Substitutions in a nanobody against a sigma-70 region 4 domain

The target is the RNA polymerase sigma factor 70 region 4 type 2 domain-containing protein from Sphingomonadaceae.

Target sequence: MMDWPSPAEIERLHLALAAMPEPRRSVYRLSASDGLRYGQIAARLGIDIAQVKRNLAEALAELGAALDGDGDIPPSPR

Starting nanobody, numbered sequentially along the chain: QVQLVESGGGLVQVGGSLRLSCVVSGSINELLLIGWYRQAPGKRREMVADIISDGSTNYAGSVKGRFTISRDNAKKTSYLQMNNVKPEDTGVYYCRLLLGGVYWGQGTQVTVSS

Folding the sequences together gives this model.
């Protein structure tokens, strides 16, 4: 059975989120977890939409890099 | 809930082209970070390309200039256009989505024949 995401992937994601400065972490969470649109995020955090978009792009780039760490294990066919 | 299904794999001759598709199903608003990964037998899974919400892309050095990732948010689909394929491009291609959680597709086989 393929077990993706791996425990290592999940750990890297959690560590990257924990290290992320605000408002970057909050922008990501409001978008990815709560489904808020950019205007709603902007209003919630007291920043403009351009800042929301920039923070989201930066968060995604950081999380992508974290997820792509060397620890991924290939699927184990049986 | 969220499922990813790859398609478009198959046999392709060296120097040829192939387009892979990854369709995301489920209740989602936006493809935040979606990417393509590949795994050859006996090797680690490696990143091929990804694209984030603002349209910016990232590519593995081995595929730059030959592969192009794109997405269509309305269709909840990512595409990987593979041009000028090489034998080392052989493998199972997977898509991955980051959206609150991490989701993987089941993979589609690409075989580059000489």
């Amino acid at each position: 059975m393929m077990d993706w995401p791996s425990p290592a992937e999940i750990e890297r994601l959690h560590l990257a989120l924990a290290a992320m400065p605000e408002p970057r972490r909050s922008v990501y969470r409001l978008s990815a977890s709560d489904g808020l649109r950019y205007g709603q995020i902007a209003a919630r955090l007291g920043i403009d939409i351009a800042q929301v978009k920039r923070n989201l792009a930066e968060a995604l780039a950081e999380l992508g890099a974290a997820l792509d760490g060397d620890g991924d294990i290939p699927p184990s066919p049986r | 809930q969220v499922q990813l299904v790859e398609s478009g794999g198959g046999l392709v001759q060296v120097g040829g082209s192939l387009r892979l598709s990854c369709v995301v199903s489920g209740s989602i608003n936006e493809l935040l970070l979606i990417g393509w990964y590949r795994q050859a037998p006996g090797k680690r899974r490696e990143m091929v390309a990804d694209i984030i919400s603002d349209g910016s892309t990232n590519y593995a050095g081995s595929v730059k200039g030959r592969f192009t990732i794109s997405r269509d948010n309305a269709k909840k689909t990512s595409y990987l256009q593979m041009n000028n394929v090489k034998p080392e491009d052989t493998g199972v291609y997977y898509c991955r989505l980051l959206l609150g959680g991490v989701y993987w597709g089941q993979g589609t086989q690409v075989t580059v024949s000489s």

All structures here, and all verdicts on whether binding rises, falls or holds, are computed rather than measured.

1. With the starting nanobody as the reference, what's the binding outcome of phenylalanine in place of its Leu32 and proline in place of its Leu99? A large predicted reduction. In the reference, Leu32 in CDR1 rests against the target's Ala32 and Leu60, while Leu99 in CDR3 grazes that same alanine. The mutant cannot be placed reliably on the target. The ring may crowd the patch, or proline may distort CDR3, but the two effects cannot be separated.

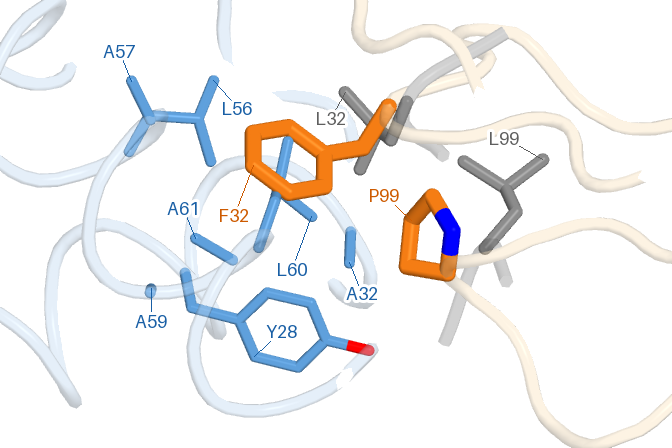
Phe32 and Pro99 laid onto the reference pose near the target's Tyr28, Ala32 and Leu60, with old side chains gray, new ones orange and target residues blue. Only one of the repeated predictions is pictured each time, with dashes for its possible hydrogen bonds; the description keeps to bonds found in a majority of the models.

2. What's alanine in place of the binder's Gly100 likely to do to binding? Likely diminish it greatly. This CDR3 glycine forms a backbone hydrogen bond with the target's Tyr28. Alanine only brushes Tyr28, Ala32 and Ser33, and the bond passes to the binder's Leu99. Framework residues Arg45, Tyr94 and Trp104 also lose their packing against the target's Trp4, which may account for the cost better than the added methyl group's immediate surroundings do.

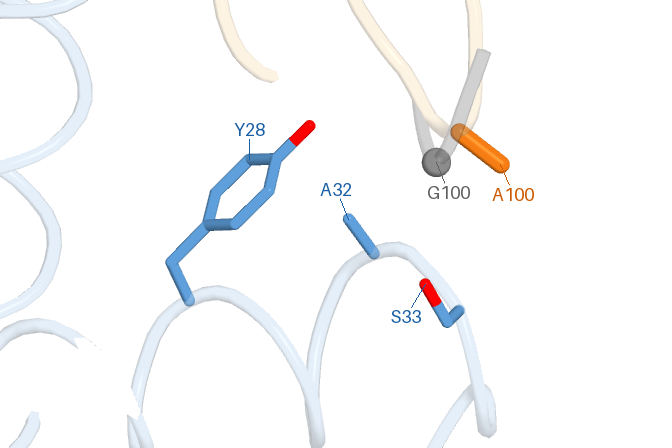
Alanine in place of Gly100, with the target's Tyr28, Ala32 and Ser33.

3. Tighter or looser binding after valine in place of the binder's Gly100? Much looser, by prediction. Where the glycine backbone bonds to the target's Tyr28, the mutant offers no dependable arrangement to inspect. Valine branches right beside the backbone, so it may restrict the loop or be too bulky for this spot.

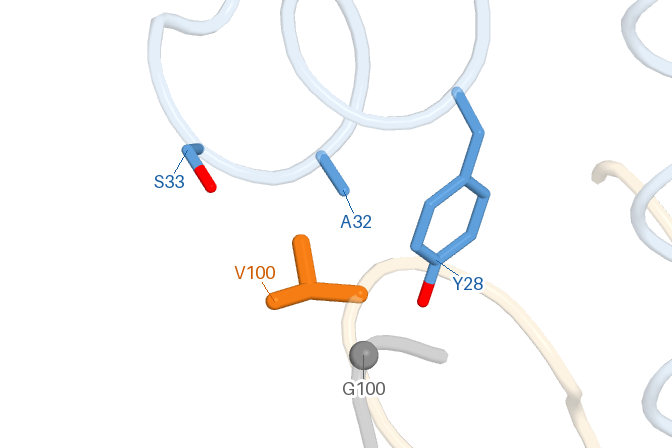
Valine in place of Gly100, with the target's Tyr28, Ala32 and Ser33.

4. May I ask whether aspartate in place of the binder's Ser53, with leucine in place of its Gly100, is bad news for binding? Yes, it is predicted to be very bad news. Ser53 in CDR2 lightly touches the target's Tyr38, Leu56 and Leu60, a largely nonpolar surface that would poorly compensate a buried charge. Leucine adds bulk where glycine bonds to the target's Tyr28. Either could explain why the mutant finds no settled position.

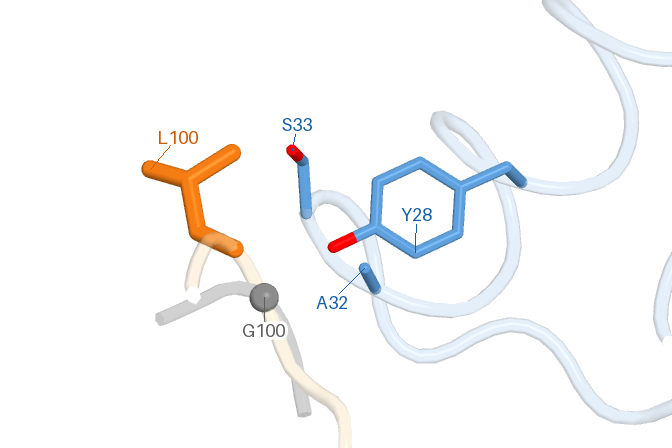
Leucine in place of Gly100, with the target's Tyr28, Ala32 and Ser33.

5. What's the binding outcome of isoleucine in place of Gly100 and tryptophan in place of Val102, both in the binder's CDR3? A steep computed reduction. The reference has Gly100 bonded to the target's Tyr28 and Val102 nestled against its Pro5 and Leu67. Both replacements are much larger, and the modelled complex becomes uncertain. Crowding is plausible at either site.

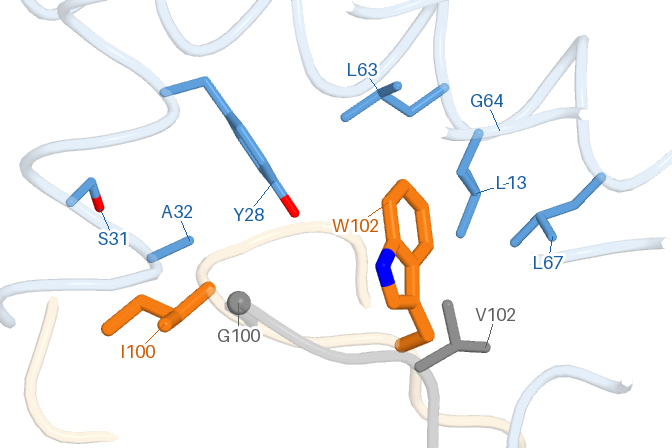
Ile100 and Trp102, with target residues including Leu13, Tyr28, Ala32 and Leu67.

6. What are leucine in place of the binder's Ser53 and methionine in place of its Arg96 likely to do to binding? Likely diminish it sharply. Arg96 in CDR3 lies against the target's Leu67 and forms a salt bridge with its Asp68. Methionine keeps a long nonpolar chain but cannot pair with the acid. No trustworthy complex emerges, and the missing charge is a reasonable suspect, although leucine replacing the lightly engaged serine could also contribute.

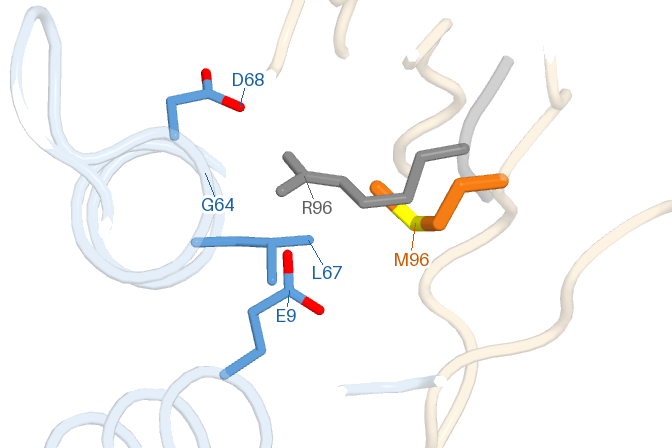
Methionine in place of Arg96, with the target's Glu9, Gly64, Leu67 and Asp68.

7. Tighter or looser binding after arginine in place of the binder's Leu98 and aspartate in place of its Gly100? Far looser, the prediction says. Leu98 in CDR3 sits in a hydrophobic cluster of the target's Leu13, Tyr28, Leu63 and Leu67, and Gly100 bonds to Tyr28. The mutant's placement is unresolved. Burying arginine among leucines is probably costly, but the aspartate may be unwelcome too.

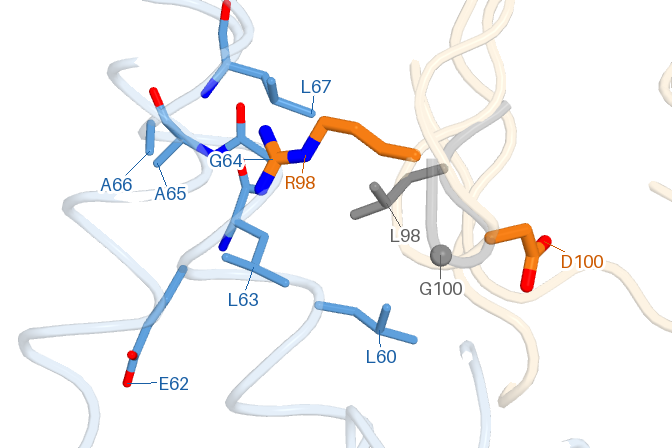
Arg98 and Asp100 laid onto the reference pose, near the target's Leu60, Leu63, Gly64 and Leu67.

8. If you don't mind my asking, is valine in place of the binder's Leu32, with tyrosine in place of its Ile52, bad news for binding? Yes, the expected loss is large. Leu32 and the CDR2 residue Ile52 both lean on the target's Leu60, with Leu32 also reaching the target's Ala32 and Ile52 its Ala57. The mutant has no convincing fit. Shortening one side chain while enlarging the other may spoil their shared cover of this nonpolar patch.

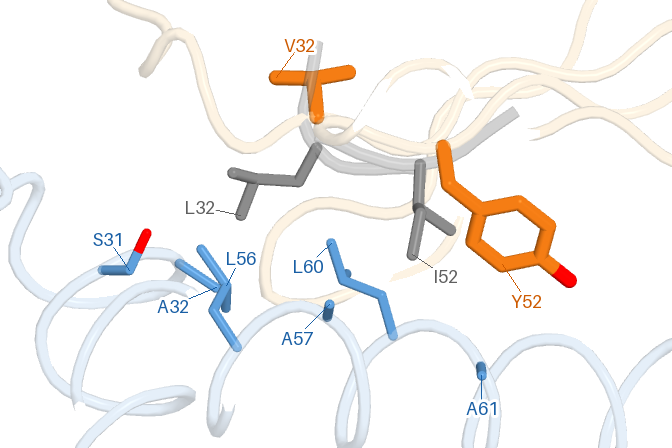
Val32 and Tyr52, with target residues including Ala32, Leu56, Ala57 and Leu60.

9. What's the binding outcome of arginine in place of the binder's Val102? A major reduction, as modelled. Valine supplies a compact hydrophobic contact with the target's Pro5 and Leu67. This substitution alone leaves the docking uncertain, which suggests that a long, charged side chain suits the spot poorly, even with the target's Glu9 nearby.

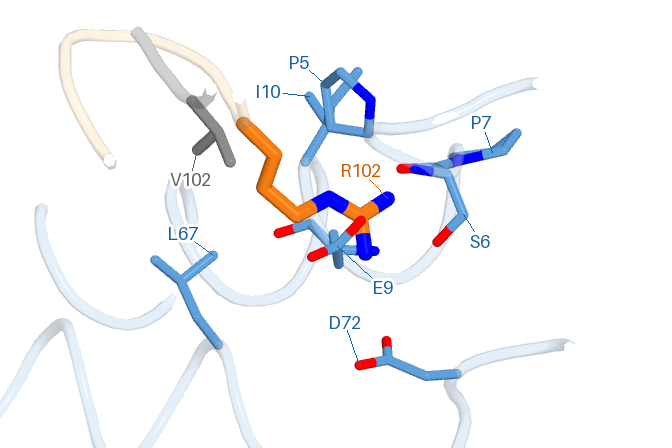
Arginine in place of Val102, laid onto the reference pose near the target's Pro5, Glu9 and Leu67.

10. What are arginine in place of the binder's Glu30 and leucine in place of its Val102 likely to do to binding? Likely weaken it a great deal. Glu30 in CDR1 hydrogen-bonds to the target's Tyr38, and arginine reverses its charge and cannot accept that bond as a carboxylate does. Leucine stays hydrophobic but reaches farther than valine beside the target's Pro5 and Leu67. With no clear binding geometry for the mutant, neither substitution can be singled out.

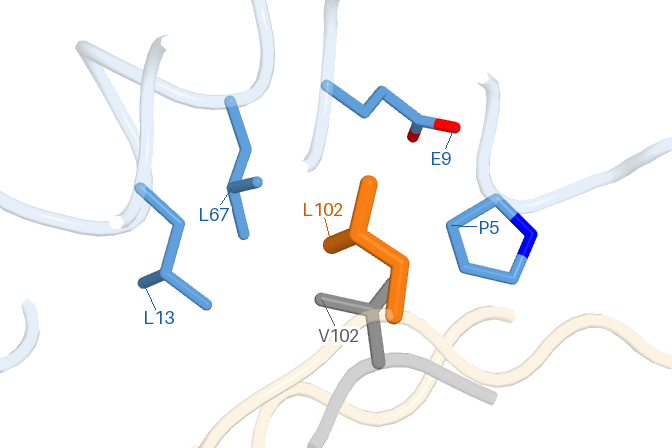
Leucine in place of Val102, laid onto the reference pose near the target's Pro5, Glu9, Leu13 and Leu67.

11. Tighter or looser binding after tyrosine in place of the binder's Ser53 and valine in place of its Arg96? Predicted to be much looser. The nanobody again lacks a reliable seat. Valine cannot make arginine's salt bridge with the target's Asp68, and tyrosine brings a large ring where serine only skims the target's Tyr38, Leu56 and Leu60. Both mutants lacking Arg96 so far fare badly, though both also alter position 53.

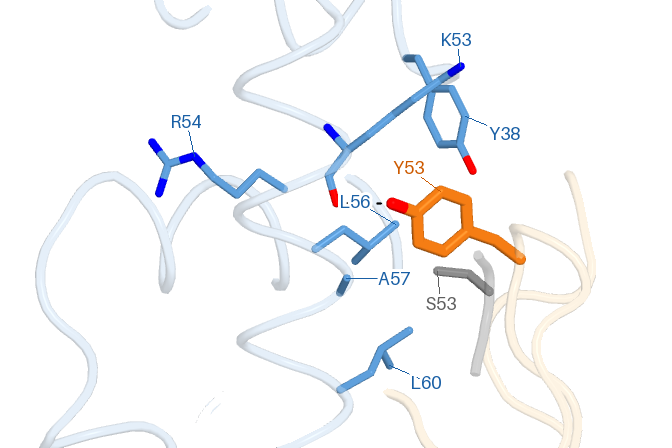
Tyrosine in place of Ser53, with target residues including Tyr38, Leu56, Ala57 and Leu60.

12. I would like to ask whether leucine in place of the binder's Ile52, with valine in place of its Gly100, is bad news for binding. Yes, very bad news in the prediction. Ile52 contacts the target's Ala57 and Leu60, and Gly100 bonds to its Tyr28, but the mutant yields no credible arrangement. Valine alone does the same in mutant 3, so little can be learned here about leucine.

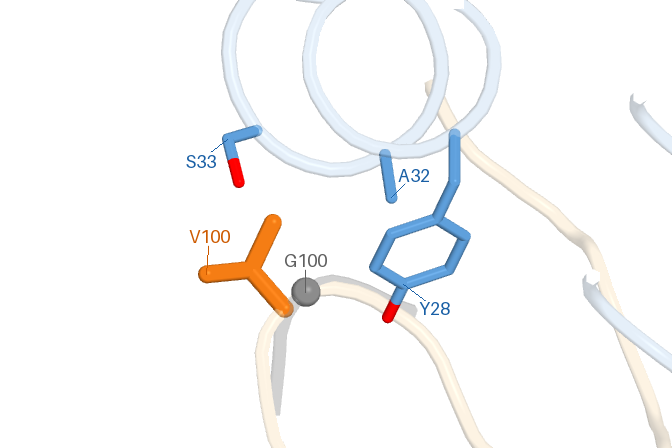
Valine in place of Gly100, laid onto the reference pose near the target's Tyr28, Ala32 and Ser33.

13. What's the binding outcome of valine in place of the binder's Ile28? A predicted improvement. Neither residue at this CDR1 position makes lasting contact with the target, and the binder's Tyr94 actually loses its packing against the target's Trp4. The contacts do not explain the gain, though a smaller side chain might help the loop settle. This mutant becomes the reference.

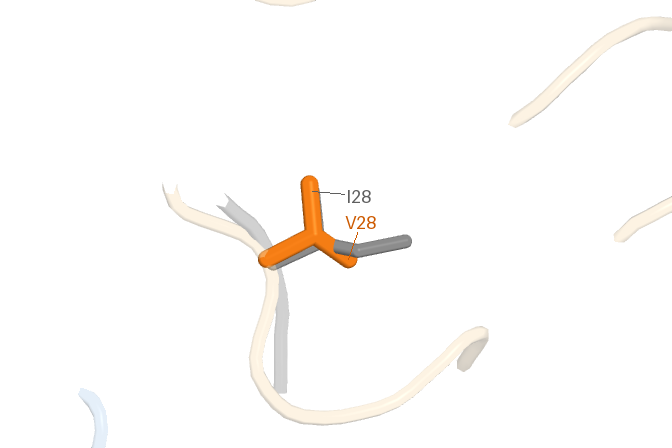
Valine in place of the binder's Ile28, with no target residue close enough to be drawn.

14. What are isoleucine in place of the binder's Ser53 and alanine in place of its Gly100 likely to do to binding? Likely enhance it. Serine's glancing contacts give way to isoleucine packed against the target's Leu56, a natural hydrophobic pairing. Ala100 settles against the target's Ser33, and the backbone bond to its Tyr28 moves from binder position 100 to Leu99. The binder's Tyr94 gains contacts with the target's Met2 and Trp4, while the binder's Trp104 loses its hydrogen bond and packing with Glu9 of the target. Alanine alone does badly in mutant 2, so its effect appears to depend on Ile53, Val28 or both. Neither new substitution can claim the gain by itself, and both join Val28 in the new reference.

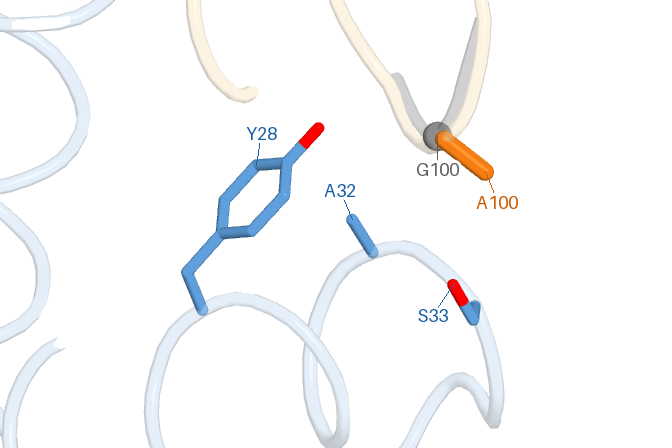
Alanine in place of Gly100, with the target's Tyr28, Ala32 and Ser33.

15. Tighter or looser binding after glycine in place of the binder's Leu33? Considerably looser, as computed. This CDR1 leucine makes only faint contact with the target's Leu60 and Gly64, yet without it the complex cannot be modelled with any certainty. Such light contact hardly explains the loss. The leucine may instead support the loop's shape, which flexible glycine would loosen.

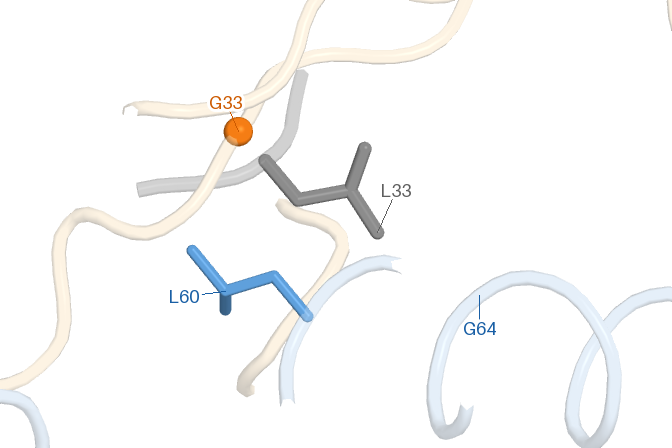
Glycine in place of Leu33, laid onto the reference pose near the target's Leu60 and Gly64.

16. Might I ask whether valine in place of the binder's Ile53, with methionine in place of its Val102, is bad news for binding? Yes, a large loss is predicted. Val53 keeps the contact with the target's Leu56 and adds Leu60, while Met102 keeps the target's Pro5 and Leu67 and adds Glu9. Elsewhere, the binder's Met47 gains contact with the target's Asp68, and the binder's Tyr94 comes away from the target's Trp4. That last contact is also lost in the improved mutant 13, so the contacts give no clear explanation. Touching more residues need not mean a better fit.

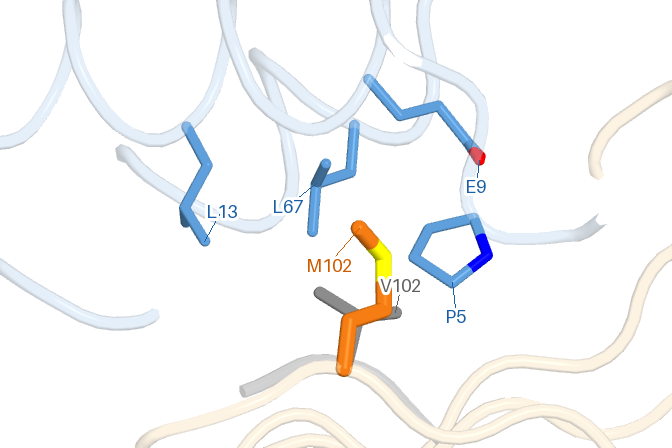
Methionine in place of Val102, with the target's Pro5, Glu9, Leu13 and Leu67.

The best design overall is mutant 14, which carries Val28, Ile53 and Ala100. It has a confidently modelled interface and is predicted to bind better than the starting nanobody.

Final sequence: QVQLVESGGGLVQVGGSLRLSCVVSGSVNELLLIGWYRQAPGKRREMVADIIIDGSTNYAGSVKGRFTISRDNAKKTSYLQMNNVKPEDTGVYYCRLLLAGVYWGQGTQVTVSS

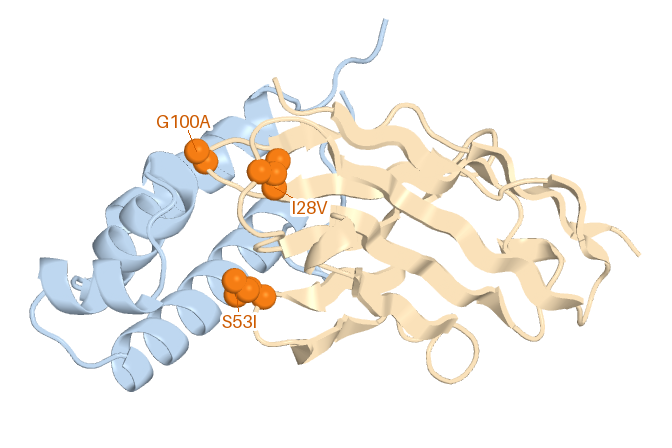
The whole final complex, with the target pale blue, the binder pale orange and the side chains that differ from the start as orange spheres.

The predictions favor a binder that covers the target's nonpolar helical surface with modestly sized aliphatic side chains. The binder's Leu32, Ile52 and Ile53 cover the target's Ala32, Leu56, Ala57 and Leu60, while its Leu98 and Val102 cover Leu63, Leu67 and Pro5. Framework residues Gln39, Arg45, Tyr94 and Trp104 gather around the target's Trp4. The polar anchors are the binder's Arg96 and Tyr37, both paired with the target's Asp68, and a CDR3 backbone bond to the target's Tyr28. The binder's Asp50 lies near the like-charged Asp68, but no mutant tests it.

Within the binder, the predictions also favor valine at 28, leucine at 33 and a small residue at 100, where alanine succeeds only alongside Val28 and Ile53. They argue against anything larger at 100, glycine at 33 and arginine at 102. On the weaker evidence of paired substitutions, it is also best to avoid other large residues at 102, charge at 53 or 98, aromatic rings at 32, 52 or 53, proline at 99, charge reversal at 30 and the loss of Arg96.